Biochemist: The site on the ribonuclease E inhibitor RraB is crowded with carboxylates, yet has arginines and aromatic rings among them. How does a nanobody satisfy such a mixed surface? These are the starting sequences, numbered sequentially along each chain rather than by an antibody scheme.

Target: MDWVGMFVPRNPFKKPAPFESLNEPDEDDLERLAELREQGSRLHLPHPVRGFLVFDAETPARHAAEQLRKEAYRCTIRAAQDGSWTVTAIMQVVPTPGAIQKLREQLEQISASYQGSYRGWDAPVVY

Starting nanobody: QVQLQESGGGLVQAGGSLRLSCAASGHTFSIKAVGWFRQAPGKEREFVGAIRWFSGRTSYADSVKDRFTISRDNAKNTVYLEMNNLKPEDTAVYYCAAQVGFFRELKYKDFYAYWGQGTQVTVSS

This is the structural model for those sequences.
Amino acid sequence: MDWVGMFVPRNPFKKPAPFESLNEPDEDDLERLAELREQGSRLHLPHPVRGFLVFDAETPARHAAEQLRKEAYRCTIRAAQDGSWTVTAIMQVVPTPGAIQKLREQLEQISASYQGSYRGWDAPVVY
Amino acid sequence: QVQLQESGGGLVQAGGSLRLSCAASGHTFSIKAVGWFRQAPGKEREFVGAIRWFSGRTSYADSVKDRFTISRDNAKNTVYLEMNNLKPEDTAVYYCAAQVGFFRELKYKDFYAYWGQGTQVTVSS
């Protein structure tokens, strides 16, 4: 990401990486990680991290789940009370901030590809 | 496992203020967020606002932003909805609800596992 070195005011230079400076930590991710640590979770160990996706219909939910299974997620699919369809995608992950960010970004991309939305992640405490 | 009880509803004149309480009991250590929803006659239940139990971060529906404030007292396991500058369109039954899993989405009512019985708020013109 070097095209940005030109933003530097004088001689071409600083604040160079707007993507990096704009790529702030996600408040929800950090909050859940902090809560897990406060509850005694050993964050250096793998956790079964669960991501939640919601779709308007069954067919796109099943297509998204199929794609997620190719990415090593285990998926369950349920019809919700409001007629939407929920996919829960589960993967064993050591829950570093970076690993959670990658998981979230992947779930956001795949859900959007099938006209759904990513609704968050959780994990149990691991002692 | 979690029980929620709203209180503090009543009749108030437009422009007035009212504070609702949501008392939680049972396995309250499981609570990740508390949300407030409201339902006017003939309408669907709508999101009002929510508070993250651990951090205290709040989120509000646009229609109540700047007029309503959510706070918590963890020592009493109670969440408050402070409503100011009330308008007749705020008339509804107000419900508190609890998420016991951590979800990014605070507006999605299907992610709330426990619900109170509701308290009526009536705003007269």
């Amino acid at each position: 990401m070097d095209w940005v070195g030109m933003f530097v005011p004088r001689n071409p230079f600083k604040k160079p990486a707007p993507f990096e400076s704009l790529n702030e930590p996600d408040e929800d991710d950090l909050e859940r990680l902090a809560e897990l640590r406060e509850q005694g979770s050993r964050l250096h160990l793998p956790h079964p991290v669960r991501g939640f996706l919601v779709f308007d219909a069954e067919t796109p939910a099943r297509h998204a789940a199929e794609q997620l299974r190719k990415e090593a997620y285990r998926c369950t699919i349920r019809a919700a009370q409001d007629g939407s369809w929920t996919v829960t995608a589960i993967m064993q992950v050591v829950p570093t901030p970076g690993a959670i960010q990658k998981l979230r970004e992947q779930l956001e991309q795949i859900s959007a590809s099938y006209q759904g939305s990513y609704r968050g992640w959780d994990a149990p405490v691991v002692y | 496992q979690v029980q929620l009880q709203e209180s503090g509803g009543g009749l108030v004149q437009a422009g007035g203020s009212l504070r609702l309480s949501c008392a939680a009991s049972g396995h309250t250590f499981s609570i990740k967020a508390v949300g407030w929803f409201r339902q006017a006659p003939g309408k669907e239940r709508e999101f009002v606002g929510a508070i993250r139990w651990f951090s205290g971060r709040t989120s509000y529906a646009d229609s109540v932003k700047d007029r309503f404030t959510i706070s918590r007292d963890n020592a009493k396991n109670t969440v408050y909805l402070e409503m100011n500058n009330l308008k007749p369109e705020d008339t509804a039954v107000y419900y508190c609800a609890a998420q016991v899993g951590f979800f990014r989405e605070l507006k999605y009512k299907d992610f709330y596992a426990y619900w109170g019985q509701g308290t009526q708020v009536t705003v007269s013109s």

Structural biologist: The nanobody's CDR2 faces an acidic helical stretch, while CDR3 reaches across to the neighbouring strands. Every structure and binding effect we discuss is computed, not measured.

Biochemist: Does threonine in place of Trp53 in CDR2, with glutamate in place of Phe111 in CDR3, disrupt association with the target?

Structural biologist: No, predicted association is greatly promoted, and this mutant becomes the incumbent. Neither residue at 53 keeps in touch with the target. Phe111 lies against the target's Val54 and Arg119; glutamate gives up the valine but forms a salt bridge with the arginine. That charge pairing is the likelier cause, though the substitutions come together.

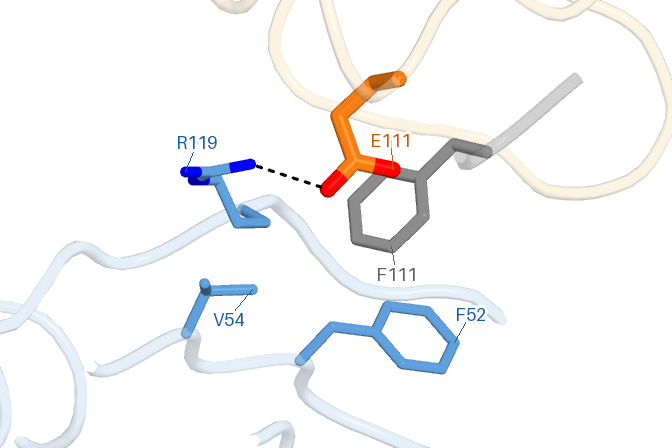
Glutamate in place of Phe111 near the target's Phe52, Val54 and Arg119, with the old side chain gray, the new one orange and target residues blue. Here and below, any dashes link polar atoms that lie close in one sampled model; the text goes by what most predictions agree on, which may be fewer bonds.

Biochemist: Tell me if tyrosine in place of Lys32, in CDR1, compromises binding.

Structural biologist: Yes, predicted binding is badly compromised. The lysine sits near the target's like-charged Arg32, whereas tyrosine hydrogen-bonds to it and touches the target's Glu35. That looks attractive, but despite some new CDR3 contacts, the binder's Arg52 loses its salt bridge to the target's Asp28. Perhaps the ring disturbs how the neighbouring loops sit.

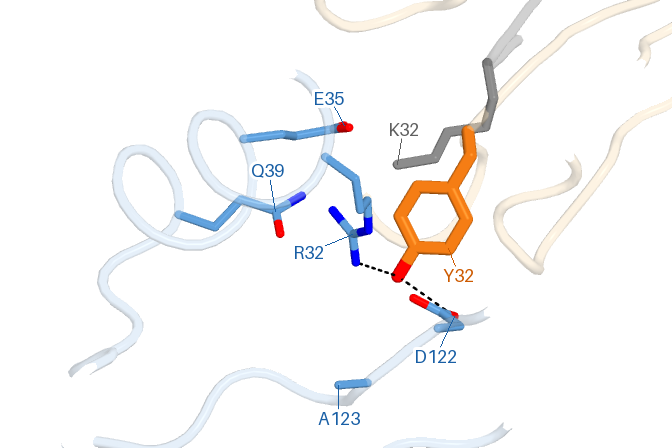
Tyrosine in place of Lys32, with the target's Arg32, Glu35 and Asp122.

Biochemist: Would you expect proline in place of Arg57, in CDR2, to loosen the binder's hold?

Structural biologist: Yes, the modelled hold loosens drastically. The incumbent's arginine rests against the target's Glu27 and pairs with Asp28, while the mutant cannot be placed reliably. Proline removes the charge and constrains the backbone, and either could matter.

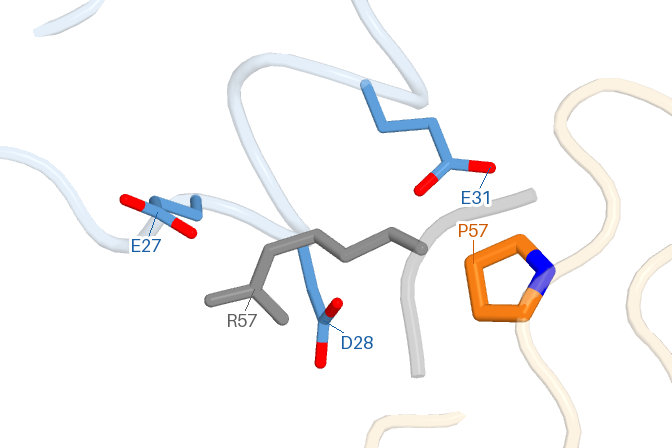
Proline in place of Arg57, with the target's Glu27, Asp28 and Glu31.

Biochemist: Do isoleucine in place of Arg52 and asparagine in place of Phe54, both in CDR2, disrupt association?

Structural biologist: Yes, predicted association is severely disrupted, leaving no trustworthy binding geometry. Arg52 normally bridges to the target's Asp28, and Phe54 covers its Ala34, Glu35 and Glu38. Isoleucine has no charge and asparagine no broad nonpolar face, so I cannot apportion the blame.

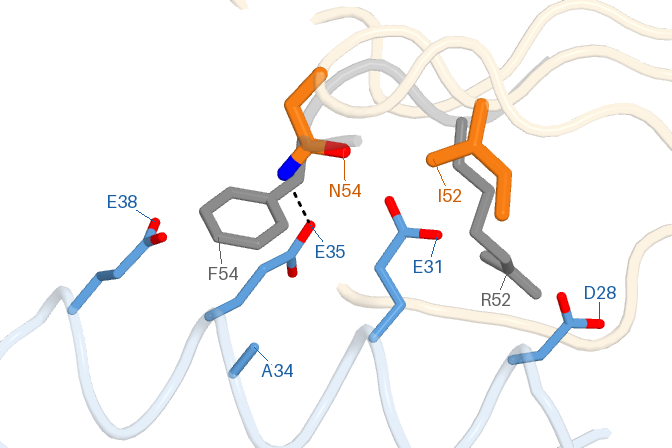
Isoleucine in place of Arg52 and asparagine in place of Phe54, with the target's Asp28, Glu31, Ala34, Glu35 and Glu38.

Biochemist: Tell me if arginine in place of Lys32, with asparagine in place of CDR3's Arg104, compromises binding.

Structural biologist: Yes, computed binding is compromised. The new arginine reaches the target's Asp122 but still faces the positive charge of the target's Arg32. The binder's Arg104 only grazes the target's Arg119 and Gly120 in the incumbent, and asparagine gains a backbone hydrogen bond to Arg119. The binder's Arg57 slips off Glu27, but the contacts hardly explain the decline.

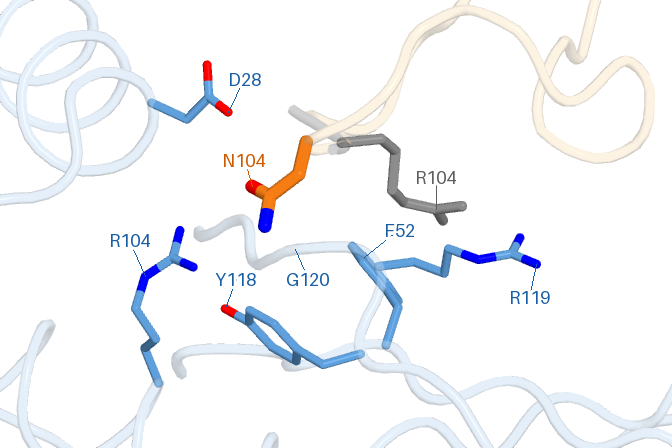
Asparagine in place of the binder's Arg104, with the target's Tyr118, Arg119 and Gly120.

Biochemist: Would you expect threonine in place of Tyr108 and asparagine in place of Asp110, both in CDR3, to loosen the hold?

Structural biologist: Yes, it is predicted to loosen greatly. Tyr108 leans on the target's Arg119, and Asp110 sits near its like-charged Asp82; neither replacement makes a lasting contact. Losing the ring may cost more than relieving the repulsion returns.

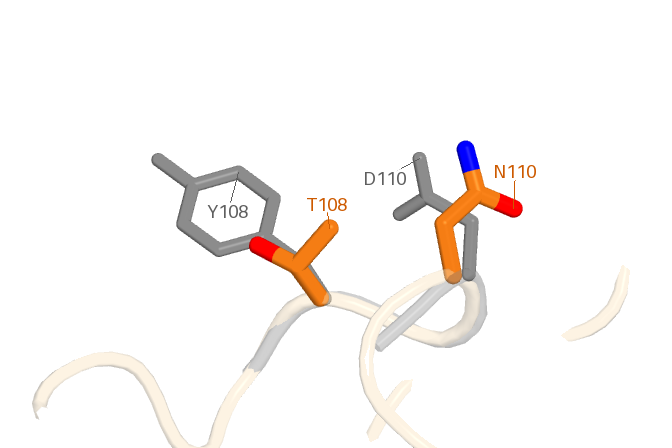
Threonine in place of Tyr108 and asparagine in place of Asp110, with the old binder laid onto the new pose and no target residue close enough to draw.

Biochemist: Does glutamine in place of Arg52, with phenylalanine in place of Tyr108, disrupt association?

Structural biologist: Yes, modelled association is disrupted. Glutamine touches the target's Glu31, but trades the salt bridge with Asp28 for a hydrogen bond. Phenylalanine stays against the target's Arg119 and adds Ser117. I suspect the lost charge, although the missing hydroxyl could contribute.

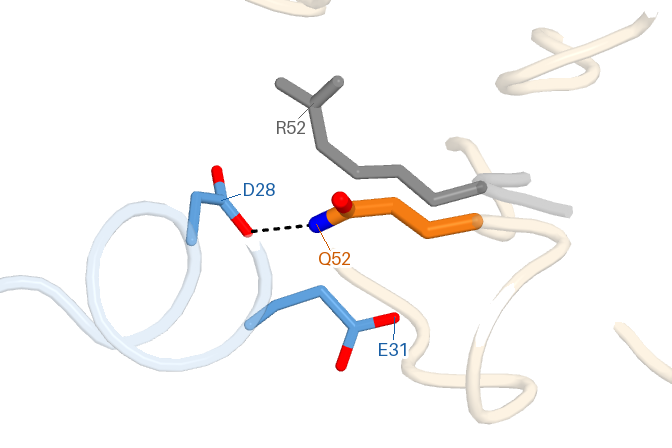
Glutamine in place of Arg52, with the target's Asp28 and Glu31.

Biochemist: Tell me if leucine in place of the binder's Arg104 and aspartate in place of Glu105, both in CDR3, compromise binding.

Structural biologist: Yes, predicted binding suffers heavily. Where arginine only skims the surface, leucine settles against the target's Tyr118 and Gly120 and makes a backbone hydrogen bond with Arg119. Neither acid at 105 engages the target. The contacts don't account for this, though both mutants lacking the binder's Arg104 shed a positive charge near an acidic surface.

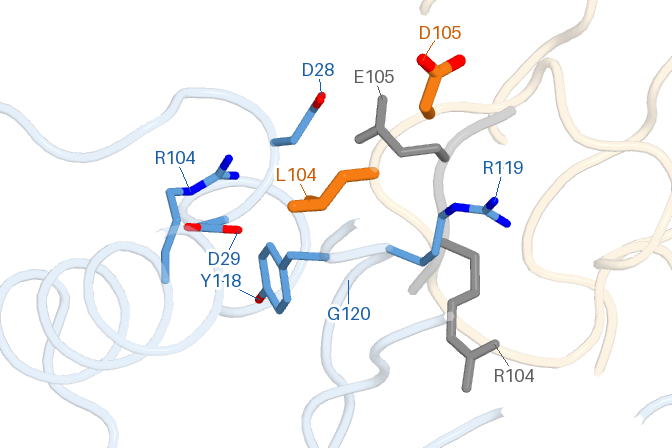
Leucine in place of the binder's Arg104 and aspartate in place of Glu105, with the old binder laid onto the new pose, near the target's Asp28, Tyr118, Arg119 and Gly120.

Biochemist: Would you expect serine in place of CDR1's Phe29, with phenylalanine in place of Glu111, to loosen the hold?

Structural biologist: Yes, the computed hold is much looser. Position 29 stays clear of the target either way. The restored Phe111 touches the target's Phe52 and Arg119 but cannot form the salt bridge; the binder shifts, and its Tyr108 leaves Arg119. This supports glutamate at 111, although serine might also unsettle CDR1.

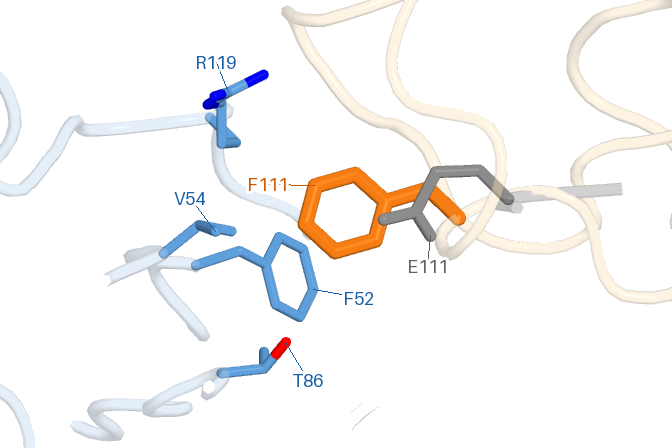
Phenylalanine in place of Glu111, with the target's Phe52, Val54 and Arg119.

Biochemist: Does threonine in place of Asp110, on its own, disrupt association?

Structural biologist: No, predicted association is promoted, making this the incumbent. Aspartate puts a negative charge beside the target's Asp82, whereas neutral threonine rests against that residue. Relief of repulsion is a plausible reason. The earlier asparagine is neutral too, but it makes no such contact and comes with the loss of Tyr108.

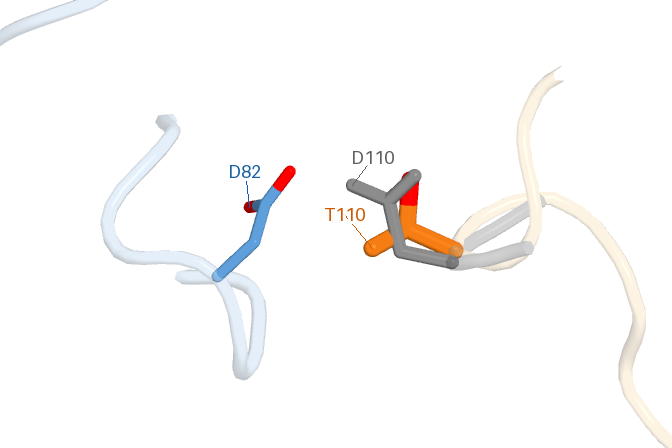
Threonine in place of Asp110, with the old binder laid onto the new pose, beside the target's Asp82.

Biochemist: Tell me if proline in place of Lys107, in CDR3, compromises binding.

Structural biologist: Yes, modelled binding is compromised. Neither residue has a persistent target contact, yet the binder repositions. Its Lys32 and Phe103 gain contacts, while its Arg57 loses a salt bridge to the target's Glu27 and its Phe102 comes off Asp28. Proline may act indirectly by reshaping the loop.

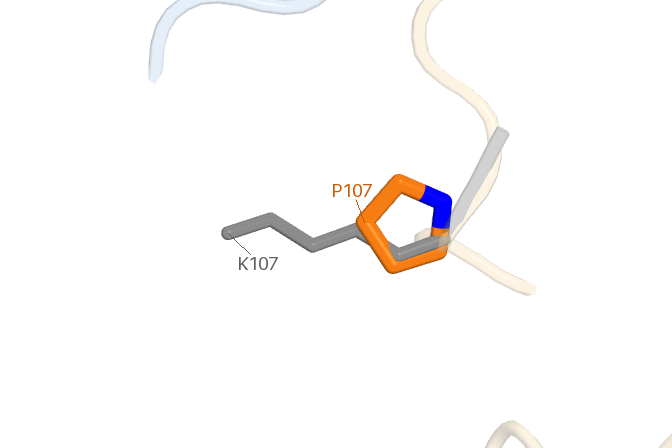
Proline in place of Lys107, with the old binder laid onto the new pose and no target residue near enough to draw.

Biochemist: Would you expect phenylalanine in place of Leu106 and alanine in place of Lys109, both in CDR3, to loosen the hold?

Structural biologist: No, they tighten the predicted hold, and this mutant takes over as incumbent. Neither position engages the target before or after. However, the binder's Arg104 gains a salt bridge with the target's Asp29 and lies against Asp28 and Gly120. Either substitution, or both, may help the loop present that arginine.

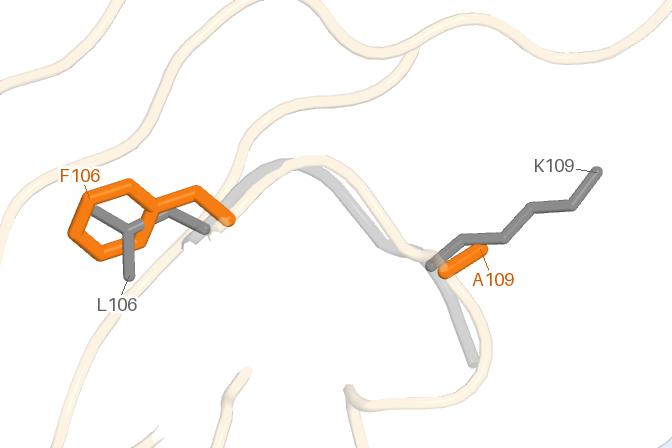
Phenylalanine in place of Leu106 and alanine in place of Lys109, with no target residue close enough to draw.

Biochemist: Do arginine in place of Phe54 and leucine in place of CDR3's Phe102 disrupt association?

Structural biologist: Yes, computed association is severely disrupted, and no dependable complex emerges. Phe54 lies along the target's helix, and Phe102 nestles among its Asp28, Glu31, Arg32 and Asp122, with a backbone hydrogen bond to Asp122. Charged side chains have nonpolar stems that rings can cover, so I suspect lost packing at one or both positions.

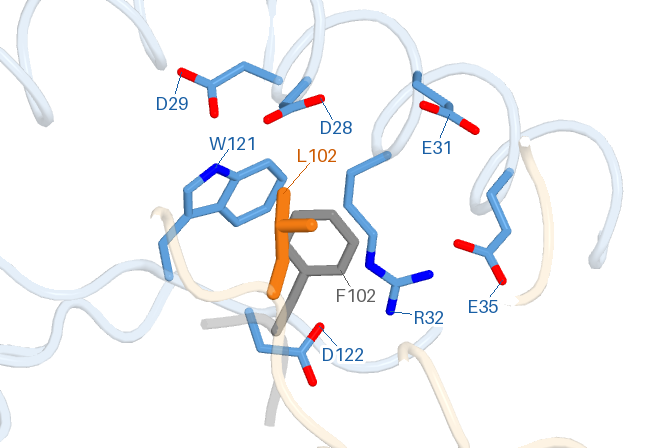
Leucine in place of Phe102, with the target's Asp28, Glu31, Arg32 and Asp122.

Biochemist: Tell me if leucine in place of Arg52, with tryptophan in place of Glu111, compromises binding.

Structural biologist: Yes, predicted binding is gravely compromised, and the mutant's placement is uncertain. In the incumbent, Arg52 pairs with the target's Asp28 and Glu31, and Glu111 with its Arg119. Neither nonpolar replacement can supply those salt bridges, which probably explains the loss.

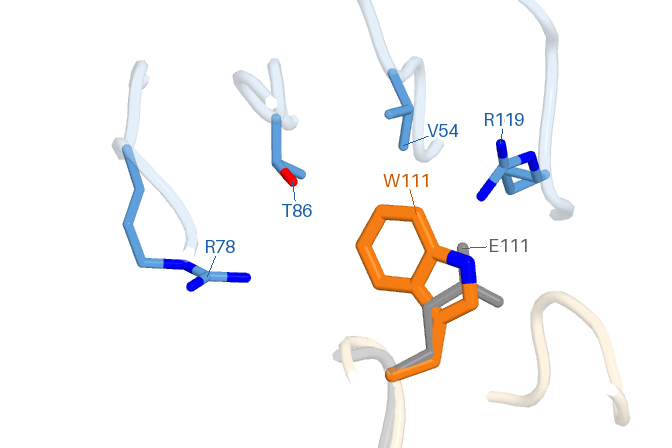
Tryptophan in place of Glu111, with the mutant laid onto the earlier design's pose, near the target's Val54, Arg78 and Arg119.

Biochemist: Would you expect tyrosine in place of Phe103, in CDR3, to loosen the hold?

Structural biologist: No, the modelled hold is essentially unchanged, and the incumbent stays. Both rings lie against the target's Phe52 and Arg119, so the hydroxyl seems merely tolerated. Elsewhere, the binder's Phe102 gains a backbone hydrogen bond to Trp121, while its Arg57 loses the bridge to Glu27.

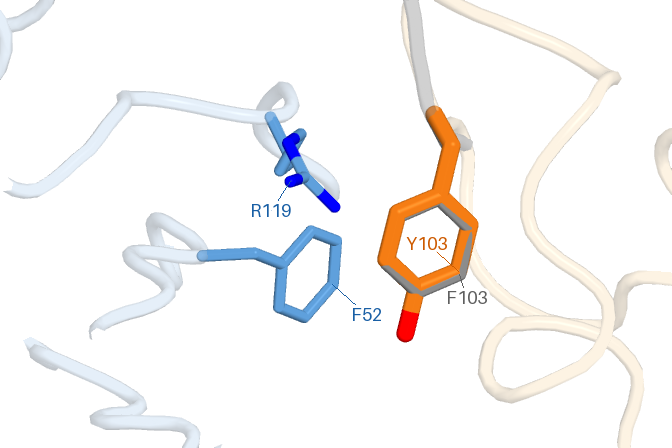
Tyrosine in place of Phe103, with the target's Phe52 and Arg119.

Biochemist: Does arginine in place of Ser55, in CDR2, disrupt association?

Structural biologist: Yes, predicted association is disrupted. Serine sits snugly against the target's Glu31 and hydrogen-bonds to it. Arginine only brushes the target's Ala34, and the binder's Arg57 again loses Glu27. Apparently a positive charge helps little without a geometry that lets it pair.

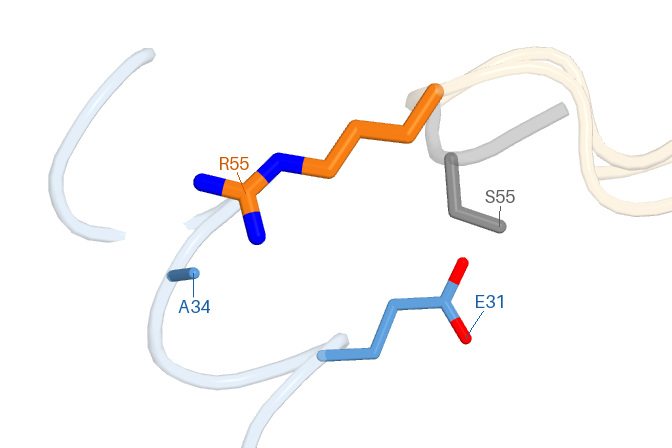
Arginine in place of Ser55, with the target's Glu31 and Ala34.

Biochemist: Which design comes out best overall?

Structural biologist: The incumbent carrying Thr53, Phe106, Ala109, Thr110 and Glu111. It is predicted to bind far better than the starting nanobody, with a confidently modelled interface.

Its sequence is: QVQLQESGGGLVQAGGSLRLSCAASGHTFSIKAVGWFRQAPGKEREFVGAIRTFSGRTSYADSVKDRFTISRDNAKNTVYLEMNNLKPEDTAVYYCAAQVGFFREFKYATEYAYWGQGTQVTVSS

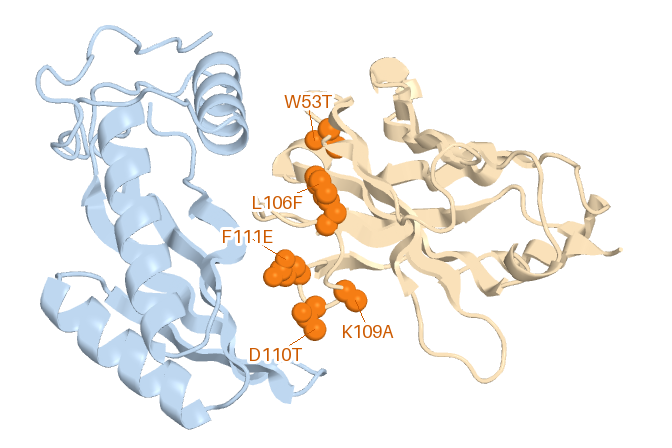
The whole final complex, with the target pale blue, the binder pale orange and side chains that differ from the start as orange spheres.

Biochemist: So what does this target want from a binder?

Structural biologist: The predictions favor charges matched to each patch. The binder's Arg52, Arg57 and Arg104 meet the target's acids from Asp26 to Glu31, and its Glu111 pairs with the target's Arg119. Small, polar Ser55 suits the target's Glu31, and neutral Thr110 suits its Asp82.

They also favor aromatic rings: the binder's Phe54 on the helix, Phe102 between helix and strand, phenylalanine or tyrosine at 103, and Tyr108 against the target's Arg119. Much of this rests on paired substitutions, so individual contributions remain uncertain. Phe106 and Ala109 are favored together, perhaps for loop shape.

The predictions argue against stripping away those paired charges or rings, and against an acid at binder position 110, proline at 57 or 107, tyrosine at 32 and arginine at 55. A new local contact is worth having only if the rest of the interface stays seated.